# Editing a nanobody against a Myxococcia aminopeptidase domain

Target, a peptidase M17 leucyl aminopeptidase N-terminal domain-containing protein from Myxococcia: MSRRARIDVEVANLRRLDDCPGDLLILTVFADERPLPGLAGLADWRLCGALSRWFLEGFVTGEAGERVLYPTRGRLSHPKLFLLGLGPRAQHRTDRACLLAREGMAAAIALGAARITCGLFGMERLPTPLERSVPELLATLTADPALELLTLTVEAPLVDRVKEITGMARQA

Starting nanobody: QVQLVESGGGLVQAEGSLRLSCLVSGDISNIYAMGWYRQAPGKQREFVARINSRGSTKYADSVRGRFTISKDNSKKTLYLQMGSLQPEDTAVYYCRLLASGDYWGQGTQVTVSS

The two are predicted to dock like this:
């Protein structure tokens, strides 16, 4: 019987993030959304605006598939931050989110991460119902047996719904 | 122990050209972006150009059309081809690497005489 990663669902805020036992945090950003919203903005505040400065300078743009690794040096509970570009909001689709999730997880695992925290890769912005998109995302995120823990961070109104979806997926 | 070593700086007359090189050494598993910054005397360090792992380039407006960034992955070397140089381009040029860390070189002086 193959090992299955544990999946936790948490509210996307700094307090819950500080309590997450994670090796690496994946933060996703759209190329055309500023200031950085949600958990990305909160994490940036903890990092003294480092992420926003990269975008202001043009060193990082948020183009689809762009990846940046940043050591958090104790400013976040996760020692490593993996910034992943989603591209323009208008071009985002479920298949793109899953592709970016697969590439992001592969890169994170190649860095030696076994306990990974991430959001929904922008699927909450799409018209596809979460009951349809989140199971596909979970299958993608948990495909590698090297993963021990996946923590999904979601906005407070979505937590109960995502917990329900995750629970049903694990029963199958 | 990642090291970035810039070379190719020097004195050049206005409208001249230079090519800067940045040799990357050390144990680097993934390179996500490489770029150039510059700092003129009494000014803040400013962005010049970068190339990311997907080959996408971006330039500061002040150098667009005159400078070209490129890389040679087999030699682990980043280049900045600088053309149509002006006295305002006089600065120390720094190589920057985002990989499994955020690394900076020691800089190379470029001086453009009028």
């Amino acid at each position: 019987m193959s090992r299955r990663a544990r999946i936790d669902v948490e509210v996307a805020n700094l307090r819950r993030l500080d309590d997450c036992p994670g090796d690496l945090l994946i933060l996703t950003v759209f190329a055309d959304e500023r200031p950085l919203p949600g958990l990305a903005g909160l994490a940036d505040w903890r990092l003294c605006g480092a992420l926003s400065r990269w975008f202001l300078e043009g060193f990082v743009t948020g183009e689809a598939g762009e990846r940046v690794l940043y050591p958090t040096r104790g400013r976040l509970s996760h020692p490593k931050l993996f910034l992943l570009g989603l591209g323009p909001r208008a071009q985002h689709r479920t298949d793109r989110a899953c592709l970016l999730a697969r590439e992001g997880m592969a890169a994170a695992i190649a860095l030696g991460a076994a306990r990974i925290t991430c959001g929904l890769f922008g699927m909450e912005r799409l018209p596809t119902p979460l009951e349809r998109s989140v199971p596909e995302l979970l299958a993608t995120l948990t495909a590698d047996p090297a993963l021990e823990l996946l923590t999904l961070t979601v906005e407070a109104p979505l937590v109960d719904r995502v917990k329900e979806i995750t629970g049903m997926a694990r029963q199958a | 122990q990642v090291q970035l070593v810039e070379s190719g700086g020097g004195l050049v007359q206005a409208e001249g050209s230079l090519r800067l090189s940045c040799l990357v050494s050390g144990d680097i598993s993934n390179i996500y972006a490489m770029g150039w910054y510059r700092q003129a005397p009494g000014k803040q360090r400013e962005f010049v150009a970068r190339i990311n792992s997907r080959g996408s380039t971006k330039y500061a407006d002040s150098v667009r059309g005159r400078f070209t960034i490129s890389k040679d992955n087999s030699k682990k070397t980043l280049y900045l081809q600088m053309g149509s140089l002006q006295p305002e381009d006089t600065a120390v040029y720094y190589c920057r690497l985002l990989a499994s860390g955020d690394y900076w070189g020691q800089g190379t002086q470029v001086t453009v005489s009028s």

The site ran from the target's helical Trp54 and Glu57, through a loop carrying Phe59, Thr61 and Glu63, into a strand spanning Gly65 to Pro71. The 114-residue nanobody met it with all three CDRs and the framework residues Tyr37 and Phe47. Residues are numbered sequentially along each chain, without an antibody numbering scheme.

Every structure and outcome here was computed, and no binding was measured. A script chose the edits, and each design was compared with its parent, the best design up to that point.

## CDR3 and CDR1, from helix to strand

The first edit was Arg96Phe in the binder's CDR3, where the arginine formed a salt bridge with the target's Glu57 and lay against its Phe59. This design was far less likely to bind, by the model, which could not place it reliably. Phenylalanine offers a ring to Phe59 but no charge to Glu57, so the missing salt bridge was a plausible cause.

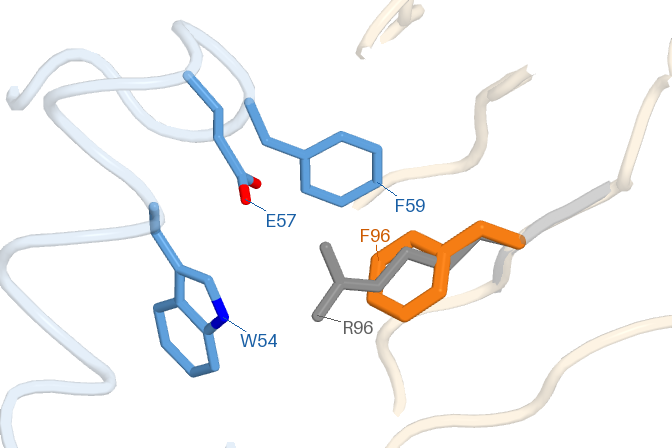
Arg96Phe overlaid on the parent's pose near the target's Trp54, Glu57 and Phe59, with the old side chain gray, the new one orange and target residues blue. Here and below, any dashes link polar atoms that lie close in one sampled model; a bond that most other predictions lack is treated as absent in the text.

Leu98Ser, also in CDR3, replaced a leucine nestled among the target's Trp54, Phe59 and Val68. The edit was predicted to be neutral. Serine gave up those hydrophobic contacts but hydrogen-bonded to the target's Leu69 backbone, while the binder's Arg50 reached the Gly58 backbone and its Arg96 met Trp54. These gains may have offset the losses. Leucine stayed.

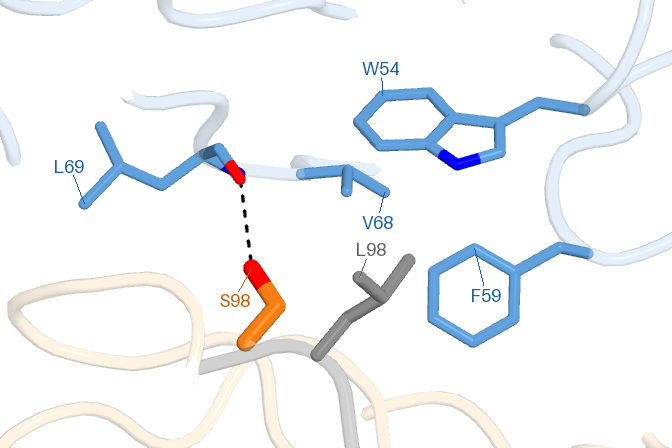
Leu98Ser with the target's Trp54, Phe59, Val68 and Leu69.

Tyr32Asp in CDR1 came paired with Ala99Ile in CDR3. The tyrosine rested on the target's Arg67, Val68, Leu69 and Phe82, while the alanine only grazed Leu69. The calculation strongly favored this design, and both edits passed into the new parent. Asp32 remained against Arg67 and Val68 and added a hydrogen bond to the Leu69 backbone, whereas Ile99 found no lasting partner. A small acid may suit a strand edge beside an arginine, though neither edit was tested alone.

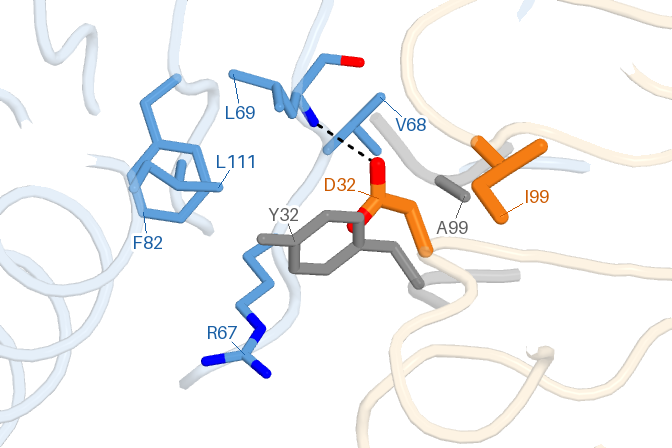
Tyr32Asp and Ala99Ile with the target's Arg67, Val68, Leu69, Phe82 and Leu111.

## Around the target's glutamates and Phe59

In CDR2, Asn52Asp altered a residue that hydrogen-bonded to the target's Glu63 and Glu66. It was predicted to be severely deleterious, and no dependable complex emerged. Aspartate has nearly the shape of asparagine, but it lacks the amide's hydrogen-bond donor and would probably repel both glutamates.

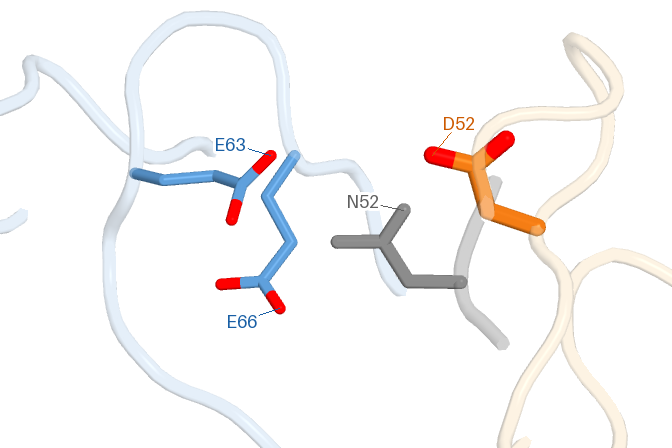
Asn52Asp with the target's Glu63 and Glu66.

The next design combined Leu98Trp with Ser100Ala. The binder's leucine sat against the target's Trp54, Phe59 and Val68, and its serine brushed Leu69 and Pro71. The pair was heavily disfavored by the calculation, which left the binding position uncertain. Since the much smaller serine had been tolerated at 98, tryptophan may simply have been too large, although Ser100Ala could have contributed.

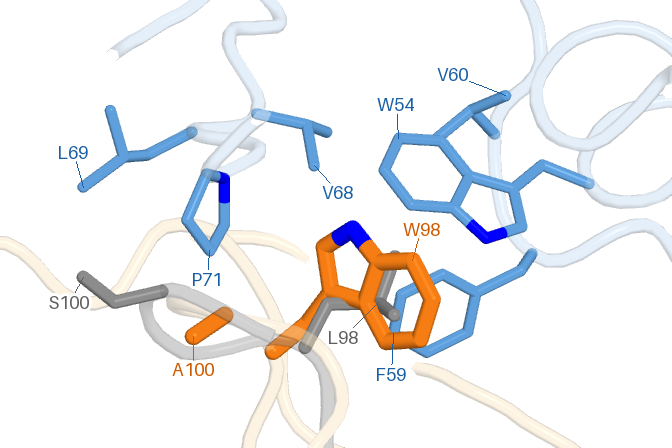
Leu98Trp and Ser100Ala with the target's Trp54, Phe59, Val60, Val68, Leu69 and Pro71.

Arg96Ser and Gly101Ser changed the arginine that contacted the target's Glu57 and Phe59, along with a glycine at the fringe of its Leu69 and Pro71. By the model, binding became much less likely, with no trustworthy arrangement of the chains. Losing the salt bridge would fit the Arg96Phe result, but the glycine's flexibility may also have mattered.

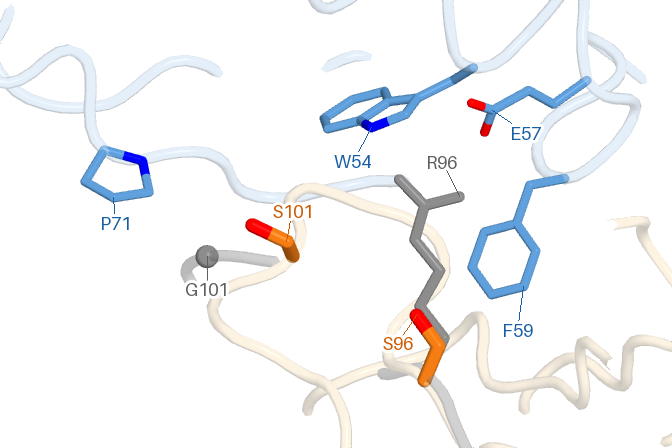
Arg96Ser and Gly101Ser overlaid on the parent's pose, with the target's Trp54, Glu57, Phe59 and Pro71.

Two binder aspartates became tryptophans in Asp32Trp and Asp102Trp. Asp32 had touched the target's Arg67 and Val68 and bonded to its Leu69 backbone, while Asp102 had only skimmed Trp54. The predicted effect was strongly deleterious, and the model could not settle on a complex. The loss of Asp32's hydrogen bond or the added bulk at either position could have been responsible.

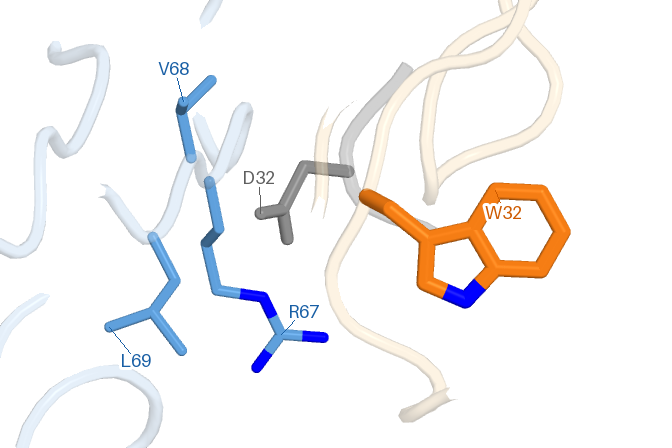
Asp32Trp with the target's Arg67, Val68 and Leu69.

Arg50Tyr replaced a well-connected CDR2 residue. The arginine lay along the target's Phe59, hydrogen-bonded to that residue's backbone and to Thr61, and formed salt bridges with Glu63 and Glu66. The calculation disfavored tyrosine by a wide margin and gave no reliable placement. A neutral ring with one hydroxyl probably could not stand in for a charged group that donates hydrogen bonds in several directions.

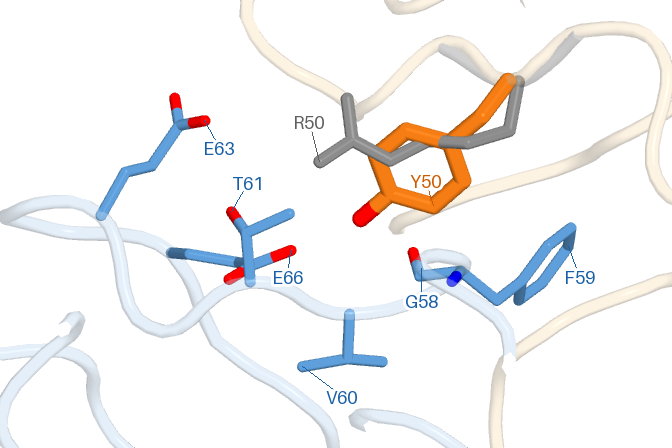
Arg50Tyr overlaid on the parent's pose, with the target's Gly58, Phe59, Val60, Thr61, Glu63 and Glu66.

## Binder positions 33 and 99

Ala33Ile enlarged a CDR1 side chain whose methyl group touched the target's Phe59. The resulting design was more likely to bind, by the model, and became the parent. Isoleucine kept Phe59 and also reached Glu66 and Val68, apparently filling space between the target's loop and strand that alanine had left open.

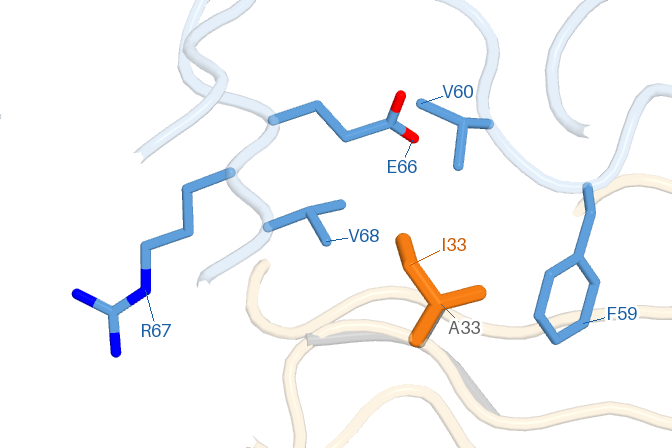
Ala33Ile with the target's Phe59, Val60, Glu66, Arg67 and Val68.

Ile33Leu then moved the branch point of that side chain, which sat against the target's Phe59, Glu66 and Val68. This was predicted to be highly deleterious. Leucine touched all the same residues plus Val60, so the contacts did not explain the drop. The shape of a beta-branched side chain may have fitted better, but that remained a guess.

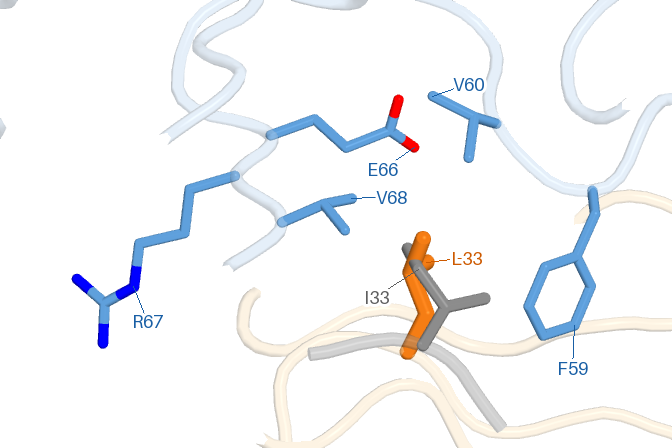
Ile33Leu with the target's Phe59, Val60, Glu66, Arg67 and Val68.

Ile99Gly removed a CDR3 side chain that had no persistent contact with the target. The calculation favored the edit, and it was carried forward. Glycine itself only brushed the target's Leu69, but the binder's Asn30 now leaned on that residue and its Ser100 formed a backbone-to-backbone hydrogen bond with it. Less bulk and more flexibility probably let CDR3 settle against the strand.

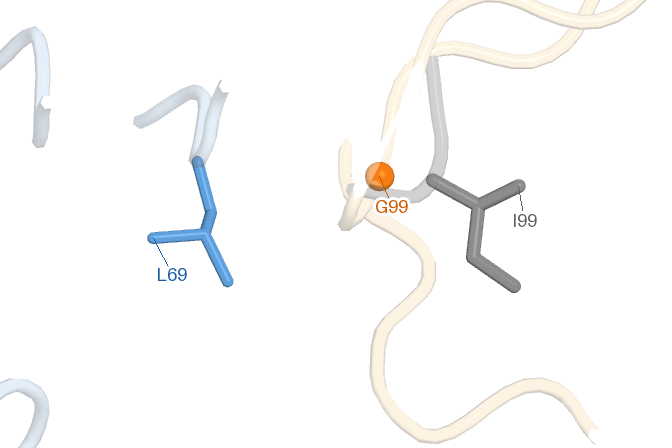
Ile99Gly with the target's Leu69.

## CDR2, CDR3 and their polar partners

Arg50Ile arrived together with Gly101Asp. The binder's arginine engaged the target's Phe59, Thr61, Glu63 and Glu66, and its glycine lightly touched Leu69 and Pro71. This design was far less likely to bind, by the model, and its position could not be determined with confidence. Isoleucine can make none of arginine's polar bonds, an explanation consistent with Arg50Tyr, though Asp101 may have added to the cost.

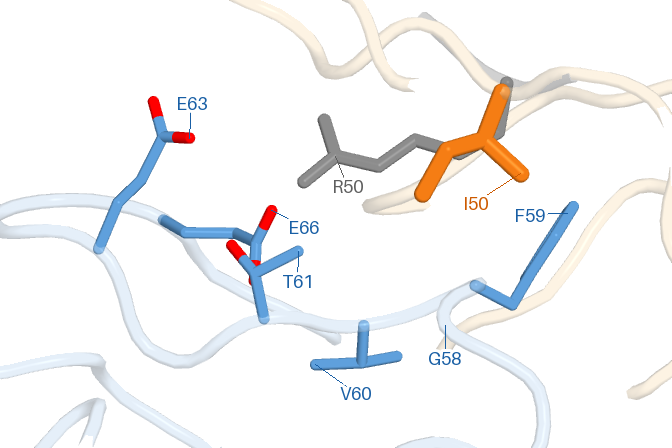
Arg50Ile overlaid on the parent's pose, with the target's Gly58, Phe59, Val60, Thr61, Glu63 and Glu66.

Gly99Tyr and Gly101Arg put large side chains on two CDR3 glycines, both grazing the target's Leu69 and the latter also Pro71. Together they were strongly disfavored by the calculation. Tyr99 made only faint contact with Leu69, and Arg101 landed near the target's like-charged Arg73. The binder's Asn30 lost Leu69, while its Asp32 lost both Val68 and the backbone hydrogen bond. Crowding, repulsion or both may have loosened the hold on the strand.

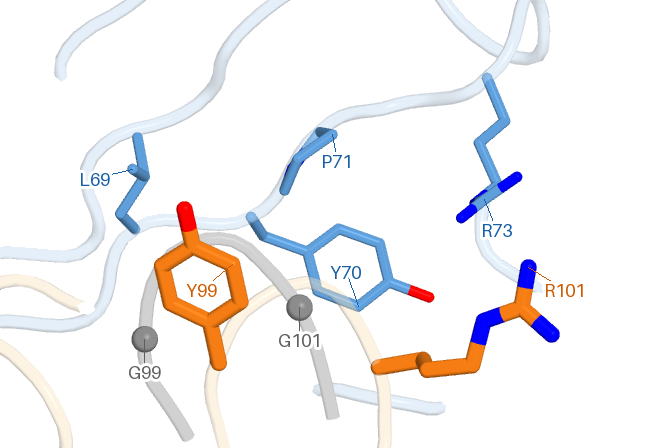
Gly99Tyr and Gly101Arg with the target's Leu69, Tyr70, Pro71 and Arg73.

Ser53Gln and Asp102Leu concerned two peripheral binder residues, the serine just reaching the target's Arg67 and the aspartate its Trp54 and Tyr70. The combination was predicted to be very deleterious. Gln53 gained a hydrogen bond to the target's Gly65 backbone, and Leu102 had no stable contact. The binder's Asn30 shifted from Leu69 to Leu111, and its Ser100 lost the backbone bond to Leu69. That weaker hold on the strand may have outweighed the gains, though either edit could have caused it.

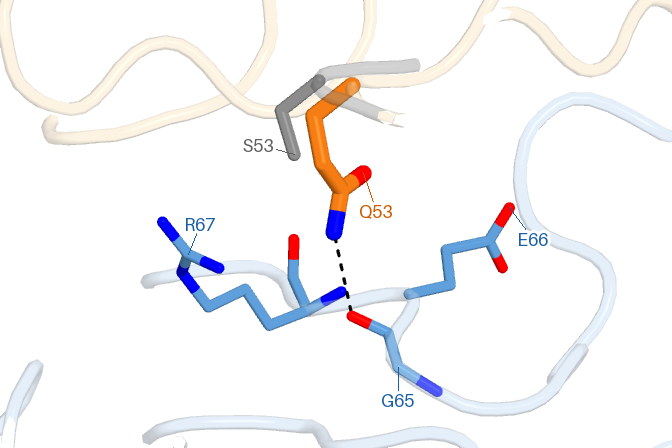
Ser53Gln with the target's Gly65, Glu66 and Arg67.

Ser56Thr added a methyl group to a CDR2 residue hydrogen-bonded to the target's Glu63. By the model, the design was about as likely to bind as its parent. Threonine kept the bond and lay more closely against Glu63. Nearby binder residues gained contacts, but Arg50 lost its salt bridge to that glutamate, so the changes may have cancelled. Serine was retained.

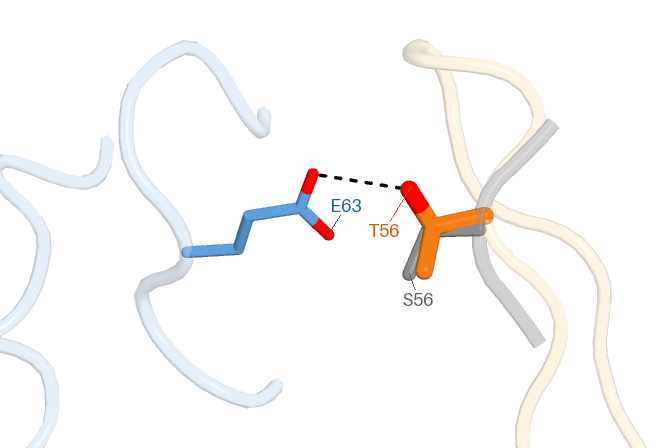
Ser56Thr with the target's Glu63.

Asn52Ile was paired with Ser53Thr. The binder's asparagine hydrogen-bonded to the target's Glu63 and Glu66 and rested against the latter, while its serine skimmed Arg67. The calculation came out heavily against the pair. Ile52 still touched Glu66 but made neither hydrogen bond, Thr53 had no regular partner, and the binder's Asp32 lost its bond to the Leu69 backbone. As with Asn52Asp, leaving the glutamates without this donor was a likely cause, although Thr53's share was unknown.

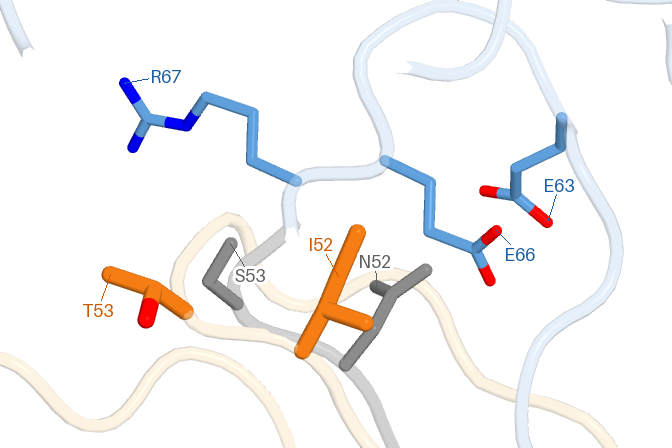
Asn52Ile and Ser53Thr with the target's Glu63, Glu66 and Arg67.

Arg96His returned to the CDR3 residue that paired with the target's Glu57 and lay on its Phe59. Histidine was predicted to be sharply deleterious. It preserved the Phe59 contact but not the salt bridge, presumably because it is shorter and mostly uncharged. Taken with the phenylalanine and serine designs, this suggested that the charge pair mattered at 96.

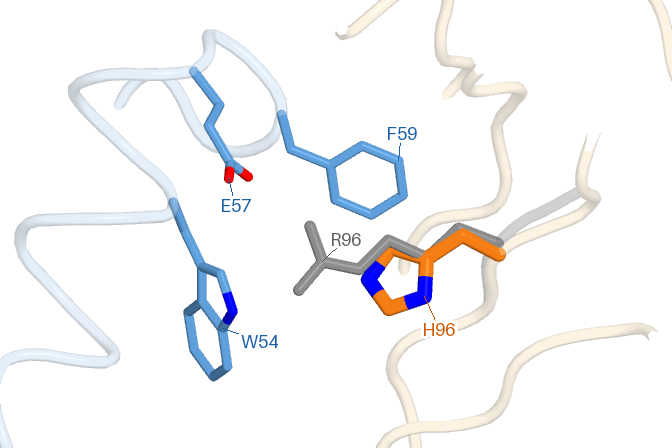
Arg96His with the target's Trp54, Glu57 and Phe59.

## The whole interface

The best design overall was the one produced by Ile99Gly, which differed from the start by Tyr32Asp, Ala33Ile and Ala99Gly. It was far more likely to bind than the starting nanobody, by the model. Its interface was predicted with confidence and included a salt bridge between the binder's Asp32 and the target's Arg67.

Final sequence: QVQLVESGGGLVQAEGSLRLSCLVSGDISNIDIMGWYRQAPGKQREFVARINSRGSTKYADSVRGRFTISKDNSKKTLYLQMGSLQPEDTAVYYCRLLGSGDYWGQGTQVTVSS

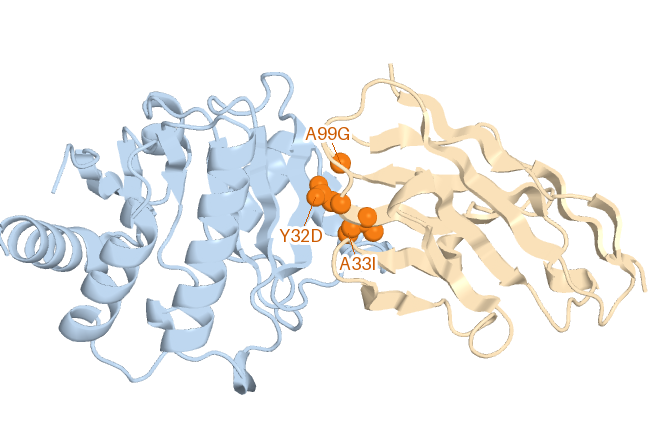
The final complex, with the target pale blue, the binder pale orange and side chains that differ from the start as orange spheres.

For this target, the predictions favor a binder that surrounds Phe59 and satisfies the nearby glutamates. That means arginine at binder position 96 for the target's Glu57, and arginine at 50 plus asparagine at 52 for its Glu63 and Glu66. Every design that changed one of these three was strongly disfavored. Either serine or threonine at 56 can supply a further hydrogen bond to Glu63.

The hydrophobic patch around the target's Phe59 and Val68 favors isoleucine at binder position 33 over alanine or leucine, and accepts leucine or serine at 98. The binder's Tyr37 and Phe47 also line it but were never varied. Along the strand, the predictions favor glycine at 99 and designs with aspartate at 32, with both CDR1 and CDR3 bonded to the target's Leu69 backbone.

The clearest things to avoid are the loss of either arginine and an acid at binder position 52. Paired edits also argue, less directly, against bulky side chains at 98 and 99 and against a positive charge at 101, near the target's Arg73.